Reading the Interface: A Nanobody Against a Fascin Domain-Containing Protein

The target is a fascin domain-containing protein from the fungus Pisolithus; the sequence shown may be one domain of it. The binder is a nanobody, a single antibody domain that usually grips its target with three loops, CDR1, CDR2 and CDR3. Structures and outcomes here are all computed: read them as a model's predictions, not as laboratory results.

Target: MTTKERVNVSGTIALKSQDGRYMKVFNEDGLRFHDDTLDDDAKFTVTKLKNGNISLKGPNGKIVNMYYVSDVKCAGPHGGVEFGVIQSGGNWIKLTISGYQGMGSRCKFLSSVPGHEAYHGSLAVKENEDHSCYFSVEKLD

Starting design: EVQLVESGGGLVQAGGSLRLSCVASGISISDYFLAWYRQPPGNERDWVATIIEGIIFYADSVKGRFTVSRDNAKNTLYLQMNSLEPEDTATYYCWDLDDPIWGQGTLVTVSS

Modelled complex:
């Protein structure tokens, strides 16, 4: 654990992958880490839930959601994800998916890697974390 | 001021080994989120390895051949490169994930 103060994951935020690209709403309701430009497509609104998890609303007015067990888009509210937040120090976090049932141990971490529907704009969920599962949070408000 | 300085590059034959160094000043390397990247001649930078909170991740192309380690007393991150192949030829960079300023790097040339 680093000695850096933890970011407050609330209000309006942007998420960056390790290579400096922002998570953006893509093509109406897709998601991808696109480029290093902070614009309106990268601005997400955090809603804190009673259990301490969060939901994310995109600039398109829709909720970040999950298709099947692996593809994350911004097309909710149906299938909206309630992310657990693991803070690693400073601005860095991991986003976890809880409540998955019926398929055994599967992907549990949001990743910046494109999902199997990359042409339609989706992100992957991984059971075992790797470097792509760490995001830097920029507080925008 | 944080500074990261790469060294240890050189010419090596295929199958050989080299150890690269990344010497940090200004902060403790044990608190750093760091990565190794490489840029082959005429190509884009490729991710090699990342160290976050003492966990080390490797690109598939180097896994099993390259090892990241650190010496906290010398404030130095190492990249041990074994079983080198010509495709490993590149300028290697140490990268601070929180402050993305590229240094000069250190050139590794692997001859066949």
């Amino acid at each position: 654990m680093t000695t850096k103060e933890r970011v407050n994951v609330s209000g309006t935020i942007a998420l960056k992958s390790q290579d400096g690209r922002y998570m953006k709403v893509f093509n109406e309701d897709g998601l991808r880490f696109h480029d290093d430009t902070l614009d309106d497509d990268a601005k997400f609104t955090v809603t804190k839930l009673k259990n301490g998890n969060i939901s994310l609303k995109g600039p398109n007015g829709k909720i970040v959601n999950m298709y099947y067990v692996s593809d994350v888009k911004c097309a909710g509210p149906h299938g909206g994800v309630e992310f657990g937040v693991i803070q690693s120090g400073g601005n860095w976090i991991k986003l976890t998916i809880s409540g998955y049932q019926g398929m055994g141990s599967r992907c549990k971490f949001l990743s910046s890697v494109p999902g199997h529907e990359a042409y339609h704009g989706s992100l992957a969920v991984k059971e075992n974390e790797d470097h792509s599962c760490y995001f830097s949070v920029e507080k925008l408000d | 001021e944080v500074q990261l300085v790469e060294s240890g590059g050189g010419l090596v034959q295929a199958g050989g080994s080299l150890r690269l160094s990344c010497v940090a000043s200004g902060i403790s390397i044990s608190d750093y989120f760091l990565a190794w990247y490489r840029q082959p001649p005429g190509n884009e930078r490729d991710w090699v390895a990342t160290i976050i909170e003492g966990i080390i991740f490797y690109a598939d192309s180097v896994k099993g051949r390259f090892t990241v380690s650190r010496d906290n007393a010398k404030n130095t991150l190492y990249l041990q490169m074994n079983s080198l192949e010509p495709e490993d030829t590149a300028t290697y960079y140490c990268w601070d994930l929180d402050d993305p300023i590229w240094g000069q790097g250190t050139l590794v040339t692997v001859s066949s």

Residues are numbered sequentially along each chain shown. In the starting model, CDR3 contributes Asp98, which forms a salt bridge with target Lys4 and a hydrogen bond with target Trp92, and Leu97, which rests on target Gln18 and Trp92. From CDR1, Phe33 also covers Trp92. In CDR2, Thr50 hydrogen-bonds to Gln18, Ile52 meets Tyr134, Glu53 lies against Ser88, and Phe57 sits among Glu129, Asp130, His131 and Tyr134. Framework Trp47 touches His131.

Each variant below changes the working design, which at first is the starting design. A variant predicted to bind better replaces it; any other is dropped. Try to answer each question before reading on.

1. Take three mutations: valine in place of Tyr32 in CDR1, and glycine in place of Glu53 and tyrosine in place of Phe57, both in CDR2. Tyr32 has no lasting contact with the target, while Glu53 and Phe57 make the contacts described above. I'm worried this trio might wreck binding. Should I be? No, it is predicted to improve binding, and it becomes the working design. Tyr57 keeps its neighbors and gains hydrogen bonds with target Glu129 and Tyr134, Gly53 only grazes Ser88, and Phe33 now also reaches Gly89. The hydroxyl that tyrosine adds probably helps, though the three changes are not separated.

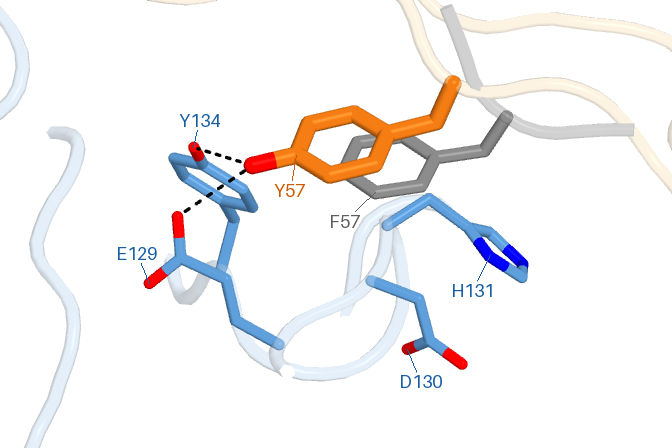
Close-up of tyrosine in place of Phe57, with the old side chain in gray, the new one in orange, and target residues Glu129, Asp130, His131 and Tyr134 in blue. In every panel, a dashed line is a polar contact in that particular model; a bond that most other predictions lack is treated as absent in the text.

2. Next come lysine in place of Ser30 and glutamate in place of Asp31 in CDR1, with tyrosine in place of Trp95 and phenylalanine in place of Asp98 in CDR3. Ser30, Asp31 and Trp95 lie only lightly against target Met1, Lys4 and Gln18; Asp98 holds Lys4 and Trp92. Is this variant likely to be stickier toward the target? No, it is predicted to be far less sticky, so the working design stays. The model finds no dependable placement for it, leaving no new contacts to read. One likely factor is that phenylalanine has no charge to pair with Lys4.

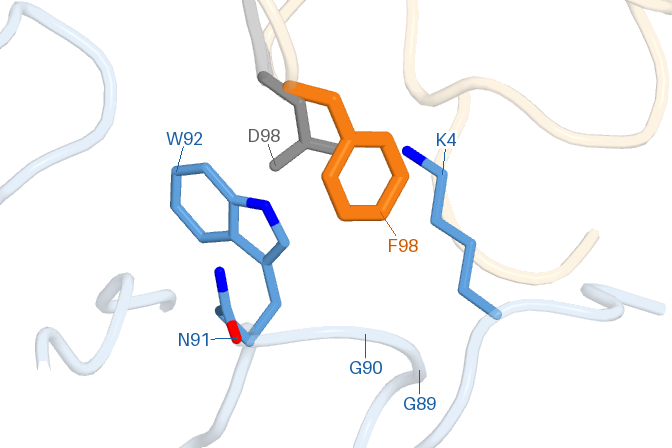
Close-up of phenylalanine in place of Asp98, laid onto the earlier design's pose, with target residues Lys4, Gly89, Gly90, Asn91 and Trp92.

3. Now put glutamate in place of Ser30, glutamine in place of Phe33, phenylalanine in place of Tyr57 and alanine in place of Leu97. Ser30 skims Met1, Phe33 lies on Ser88, Gly89 and Trp92, Tyr57 holds the Glu129 to Tyr134 patch, and Leu97 covers Gln18 and Trp92. True or false: this variant no longer binds as well as the working design. True, by prediction, and by a wide margin; it is set aside. Its modelled position is too uncertain to give contacts. Polar glutamine is probably a poorer partner than phenylalanine for the aromatic Trp92, but four changes came together.

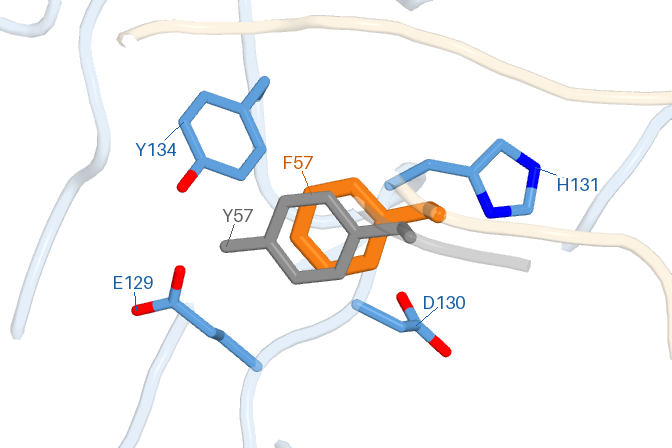
Close-up of phenylalanine in place of Tyr57, with target residues Glu129, Asp130, His131 and Tyr134.

4. Consider phenylalanine in place of both Ile52 and Tyr57, glutamine in place of Leu97, and tyrosine in place of Asp98. Ile52 touches Trp92 and Tyr134; the other three hold the contacts already described. Should I expect a boost in binding? No, expect a steep predicted decline, and no change to the working design. Again the model cannot settle the binder on the target. Tyrosine at 98 is polar but normally uncharged, so the salt bridge with Lys4 is probably lost.

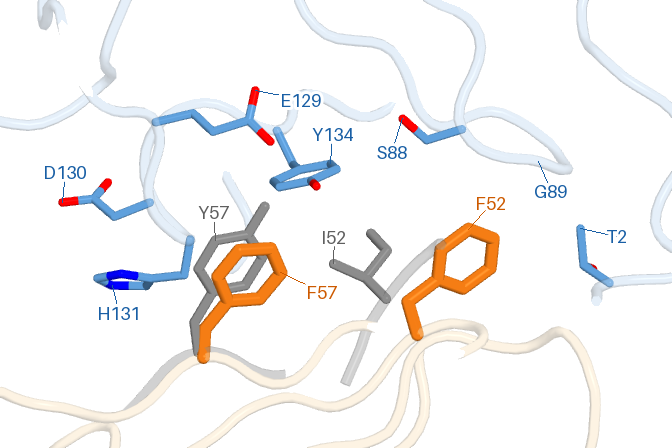
Close-up of phenylalanine in place of Ile52 and Tyr57, laid onto the earlier design's pose, with target residues Thr2, Ser88, Gly89, Glu129, Asp130, His131 and Tyr134.

5. This variant has valine in place of Ser30, glycine in place of Phe33, serine in place of Gly53 and arginine in place of Asp98. Ser30 and Gly53 touch the target only faintly, at Met1 and Ser88, while Phe33 and Asp98 are well engaged. Would you kindly let me know whether it is predicted to improve on the working design? It is not; it is a large step backward and is not kept. No trustworthy pose emerges. Arginine and Lys4 are both positively charged, so repulsion is a plausible contributor.

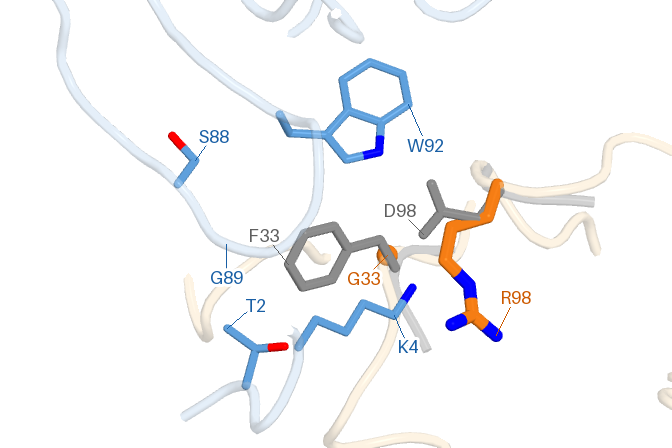
Close-up of arginine in place of Asp98 and glycine in place of Phe33, laid onto the earlier design's pose, with target residues Thr2, Lys4, Ser88, Gly89 and Trp92.

6. Here are glutamate in place of Ser30, proline in place of Asp31 and glutamate in place of Gly54 in CDR2. Ser30 and Asp31 brush Met1 and Lys4, and Gly54 touches nothing lasting. Gain, loss or no change? A loss, predicted to be large, so the working design carries on. None of the three new residues holds a stable contact, and Ile52 lets go of Trp92. These modest differences do not fully explain so large a drop.

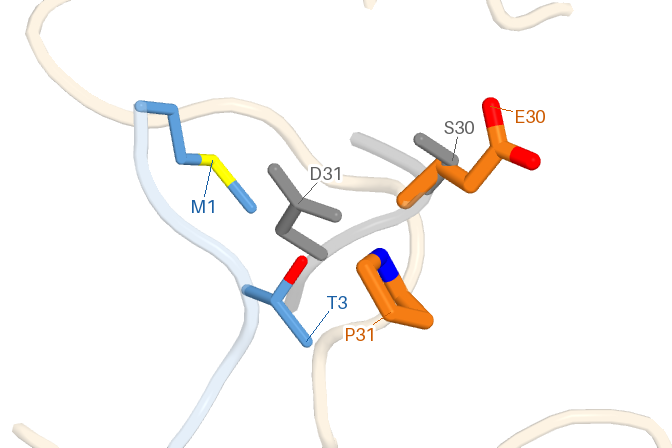
Close-up of proline in place of Asp31 and glutamate in place of Ser30, with target residues Met1 and Thr3.

7. Keep glutamate in place of Ser30 and in place of Gly54, leave Asp31 alone, and add alanine in place of Leu97. Ser30 and Gly54 contribute little, whereas Leu97 lies on Gln18 and Trp92. Might this one wreck binding? Yes, binding is predicted to worsen greatly, and the variant is dropped. With no reliable pose, the contacts cannot say which mutation is responsible.

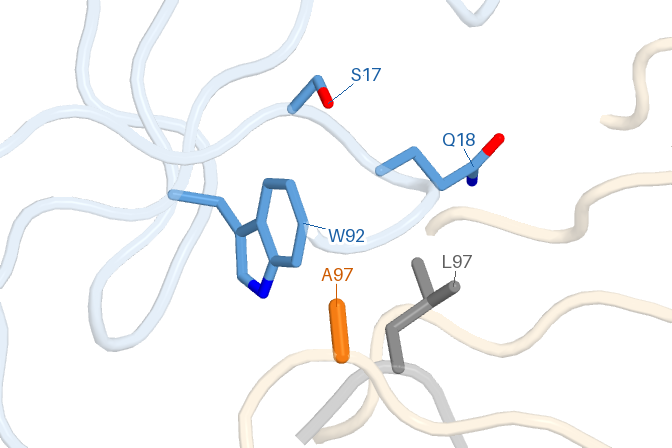
Close-up of alanine in place of Leu97, with target residues Ser17, Gln18 and Trp92.

8. Glutamate in place of Gly54 and alanine in place of Leu97 return, now with glycine in place of Ile55 and tyrosine in place of Trp95. Ile55 lies loosely near Glu129 and Tyr134, and Trp95 near Gln18. Is the binder likely to get stickier? Yes, it is predicted to bind better, and this becomes the working design. The pose shifts: Tyr95's side chain hydrogen-bonds to the backbone of Gln18, Ala97 still touches Gln18 and Trp92, and Phe33 reaches Gln18 and Tyr134. Thr50 loses its hydrogen bond to Gln18. The new Tyr95 bond may help, but the credit cannot be divided.

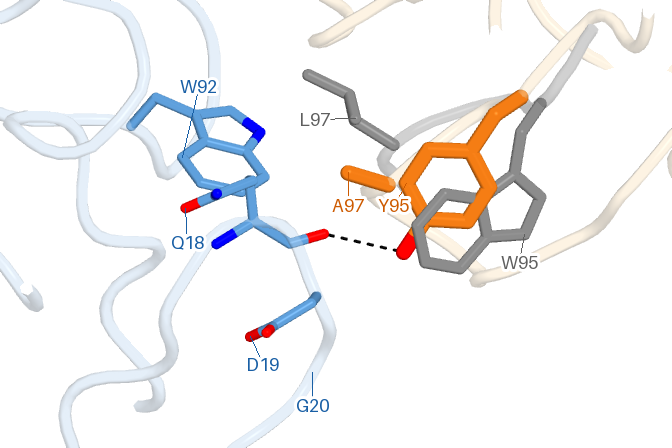
Close-up of alanine in place of Leu97 and tyrosine in place of Trp95, with target residues Gln18, Asp19, Gly20 and Trp92.

9. Try threonine in place of Ser28, proline in place of Asp31 and valine in place of Pro100. In the shifted pose Ser28 touches Met1 and Thr2, Asp31 touches Gly89, and Pro100 touches nothing lasting. True or false: this variant binds less well than the working design. False; it is predicted to bind better, and it takes over as the working design. Oddly, none of the new residues keeps a stable contact. Val32, unchanged here, now meets Gly89 and Trp92, which may be part of the gain, but the contacts leave much unexplained.

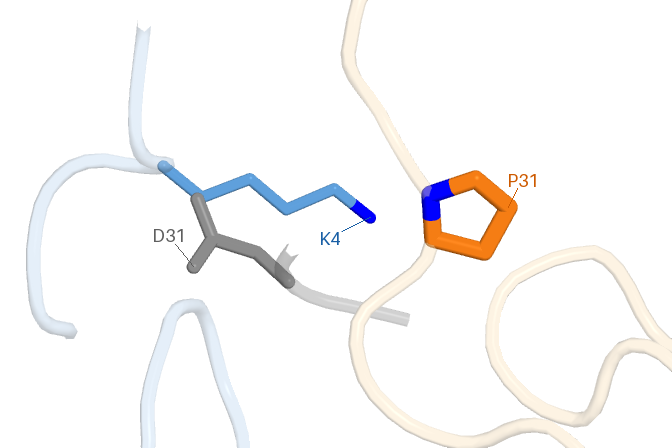
Close-up of proline in place of Asp31, with the old binder laid onto the new pose and target residue Lys4 shown.

10. What about proline in place of Ile52, leucine in place of Ala97 and serine in place of Asp98? Ile52 touches Trp92 and Tyr134, Ala97 touches Gln18 and Trp92, and Asp98 holds Lys4 and Trp92. Should I expect a boost? No, a sharp decline is predicted, and the mutations are not adopted. The model loses its firm placement. Serine is small and uncharged, so it probably cannot replace aspartate opposite Lys4.

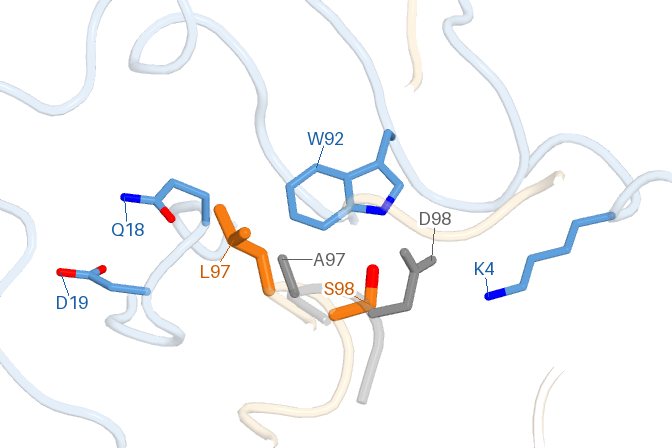
Close-up of leucine in place of Ala97 and serine in place of Asp98, laid onto the earlier design's pose, with target residues Lys4, Gln18, Asp19 and Trp92.

11. Now glycine replaces Phe33, leucine replaces Gly53 and isoleucine replaces Tyr57. Phe33 spans Gln18, Trp92 and Tyr134, Gly53 sits at the edge of Ser88, and Tyr57 bonds with Glu129 and Tyr134. Is this predicted to be an improvement on the working design? No, it is a major step backward, so nothing changes. No clear pose is found. Isoleucine's side chain cannot form hydrogen bonds, which probably costs the Tyr57 anchor.

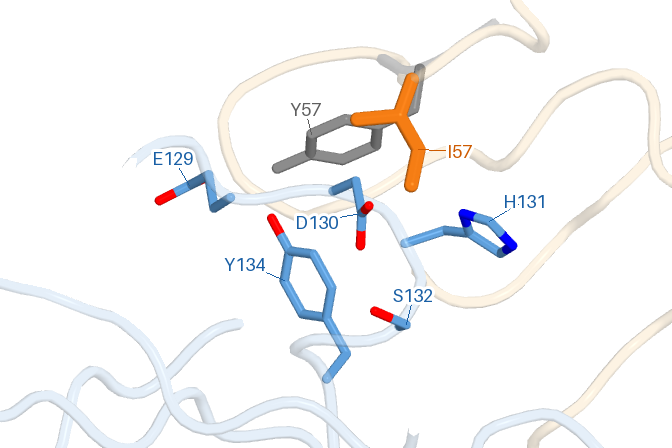
Close-up of isoleucine in place of Tyr57, laid onto the earlier design's pose, with target residues Glu129, Asp130, His131, Ser132 and Tyr134.

12. Look at tryptophan in place of Phe33, arginine in place of Tyr95, valine in place of Ala97 and glycine in place of Asp98. All four old residues face the target, around Gln18, Trp92 and Lys4. Gain, loss or no change? A heavy loss, by prediction, and the working design stands. The new contacts cannot be read with confidence. Glycine has no side chain with which to hold Lys4, a likely part of the problem.

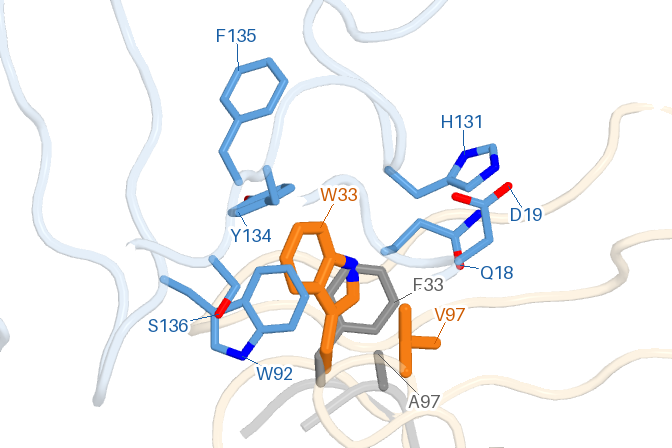
Close-up of tryptophan in place of Phe33 and valine in place of Ala97, laid onto the earlier design's pose, with target residues Gln18, Asp19, Trp92, His131, Tyr134, Phe135 and Ser136.

13. Suppose glutamate replaces Pro31, tyrosine replaces Ile52, threonine replaces Gly53 and phenylalanine replaces Tyr95. Pro31 makes no lasting contact, Ile52 touches Trp92 and Tyr134, Gly53 grazes Ser88, and Tyr95 bonds to the backbone of Gln18. I'm worried about this one. Should I be? Yes, binding is predicted to fall greatly, and the variant is rejected. Tyr52 does gain hydrogen bonds to the backbone of Ser88 and Gly89, but the pose shifts, Val32 leaves Gly89 and Trp92, and Phe95 rests on Asp19 instead. Phenylalanine lacks the hydroxyl that tyrosine offers Gln18, which may contribute.

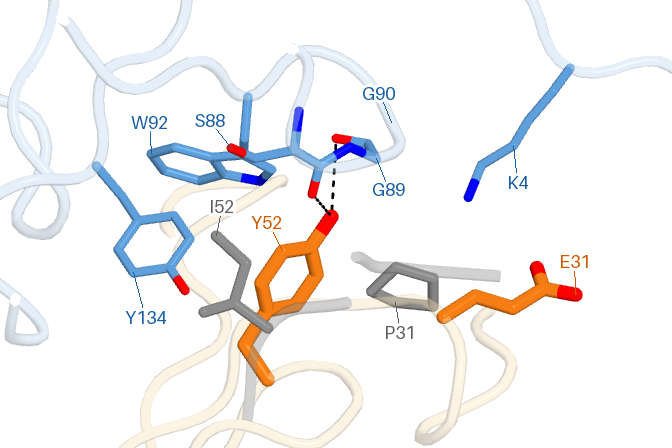
Close-up of tyrosine in place of Ile52 and glutamate in place of Pro31, with target residues Lys4, Ser88, Gly89, Gly90, Trp92 and Tyr134.

14. Next, tyrosine replaces both Val32 and Gly53, and glutamine replaces Thr50. Val32 touches Lys4, Gly89 and Trp92, Thr50 touches His131, and Gly53 lies by Ser88. Is the result likely to be stickier? No, it is predicted to be much less sticky, and the working design is kept. The model offers no firm pose. Tyrosine is far bulkier than glycine, so crowding near Ser88 is possible.

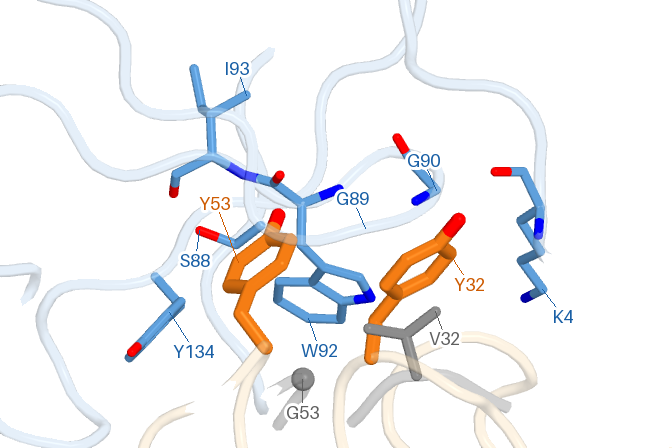
Close-up of tyrosine in place of Val32 and Gly53, laid onto the earlier design's pose, with target residues Lys4, Ser88, Gly89, Gly90, Trp92, Ile93 and Tyr134.

15. Here leucine replaces Phe33 and Asp98, while asparagine replaces Tyr57 and Tyr95. Each old residue is a main contact: Phe33 on Trp92, Tyr57 by Glu129 and Tyr134, Tyr95 at Gln18, Asp98 at Lys4. True or false: the variant binds less well than the working design. True, and the predicted drop is large, so it goes no further. Its placement is unresolved. Asparagine is polar but has no aromatic ring, so at 57 it probably replaces only part of what tyrosine does.

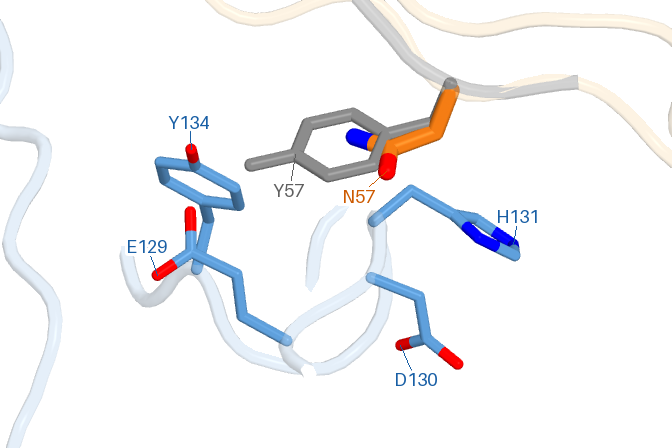
Close-up of asparagine in place of Tyr57, laid onto the earlier design's pose, with target residues Glu129, Asp130, His131 and Tyr134.

16. Finally, serine replaces Val32, tryptophan replaces Tyr95 and arginine replaces Val100. Val32 touches Lys4, Gly89 and Trp92, Tyr95 bonds to the backbone of Gln18, and Val100 is free of the target. Should I expect a boost? No, a large decline is predicted, and the working design remains. Arg100 gains a salt bridge with target Asp36, but Ser32 holds nothing and Trp95 merely skims Gln18. Small, polar serine probably suits Trp92 less well than valine, and the new salt bridge does not make up the difference.

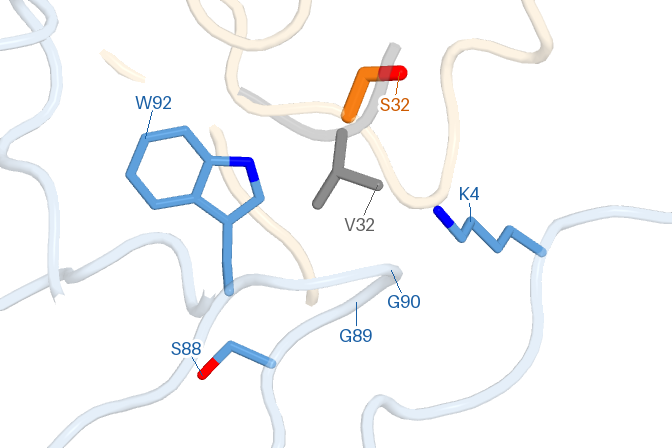
Close-up of serine in place of Val32, with target residues Lys4, Ser88, Gly89, Gly90 and Trp92.

The best design overall is the variant from paragraph 9, predicted to bind far better than the starting design, with a confident modelled interface.

Final design: EVQLVESGGGLVQAGGSLRLSCVASGITISPVFLAWYRQPPGNERDWVATIIGEGIYYADSVKGRFTVSRDNAKNTLYLQMNSLEPEDTATYYCYDADDVIWGQGTLVTVSS

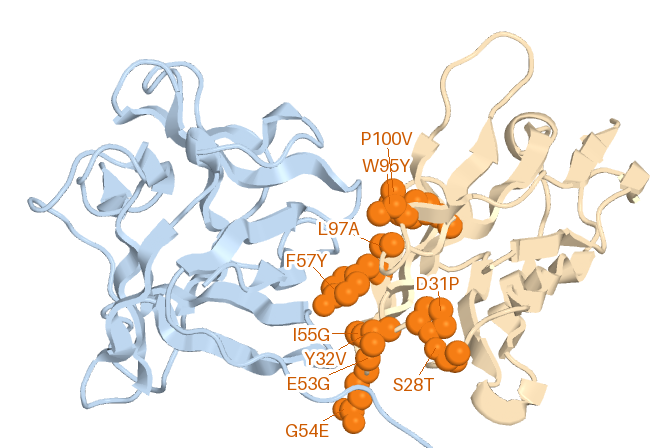
The whole final complex, with the target in pale blue, the binder in pale orange, and side chains that differ from the start as orange spheres.

What does this target want from a binder? The predictions favor an acid at 98, facing Lys4 and Trp92: every replacement tried there came with a large loss. They favor tyrosine at 57, whose ring and hydroxyl both suit the patch from Glu129 to Tyr134, and tyrosine at 95, which reaches the backbone of Gln18. Phenylalanine at 33 and isoleucine at 52 give apolar cover to Trp92 and Tyr134, and no substitute for either was favored. Valine at 32 and glycine at 53 belong to the best design, and changes away from them fared badly.

Some lessons need more care. Alanine at 97 appears in both losing and winning variants, so its effect depends on its companions, as do those of proline at 31 and glutamate at 54. Every variant that altered Ser30 did poorly, which makes it a position to leave alone, though never one tested by itself. The predictions advise against removing the charge at 98, trimming the aromatic residue at 33, or counting on a new contact at the edge to rescue a disturbed center. Because mutations always came in groups, these are patterns to test one at a time, not settled rules.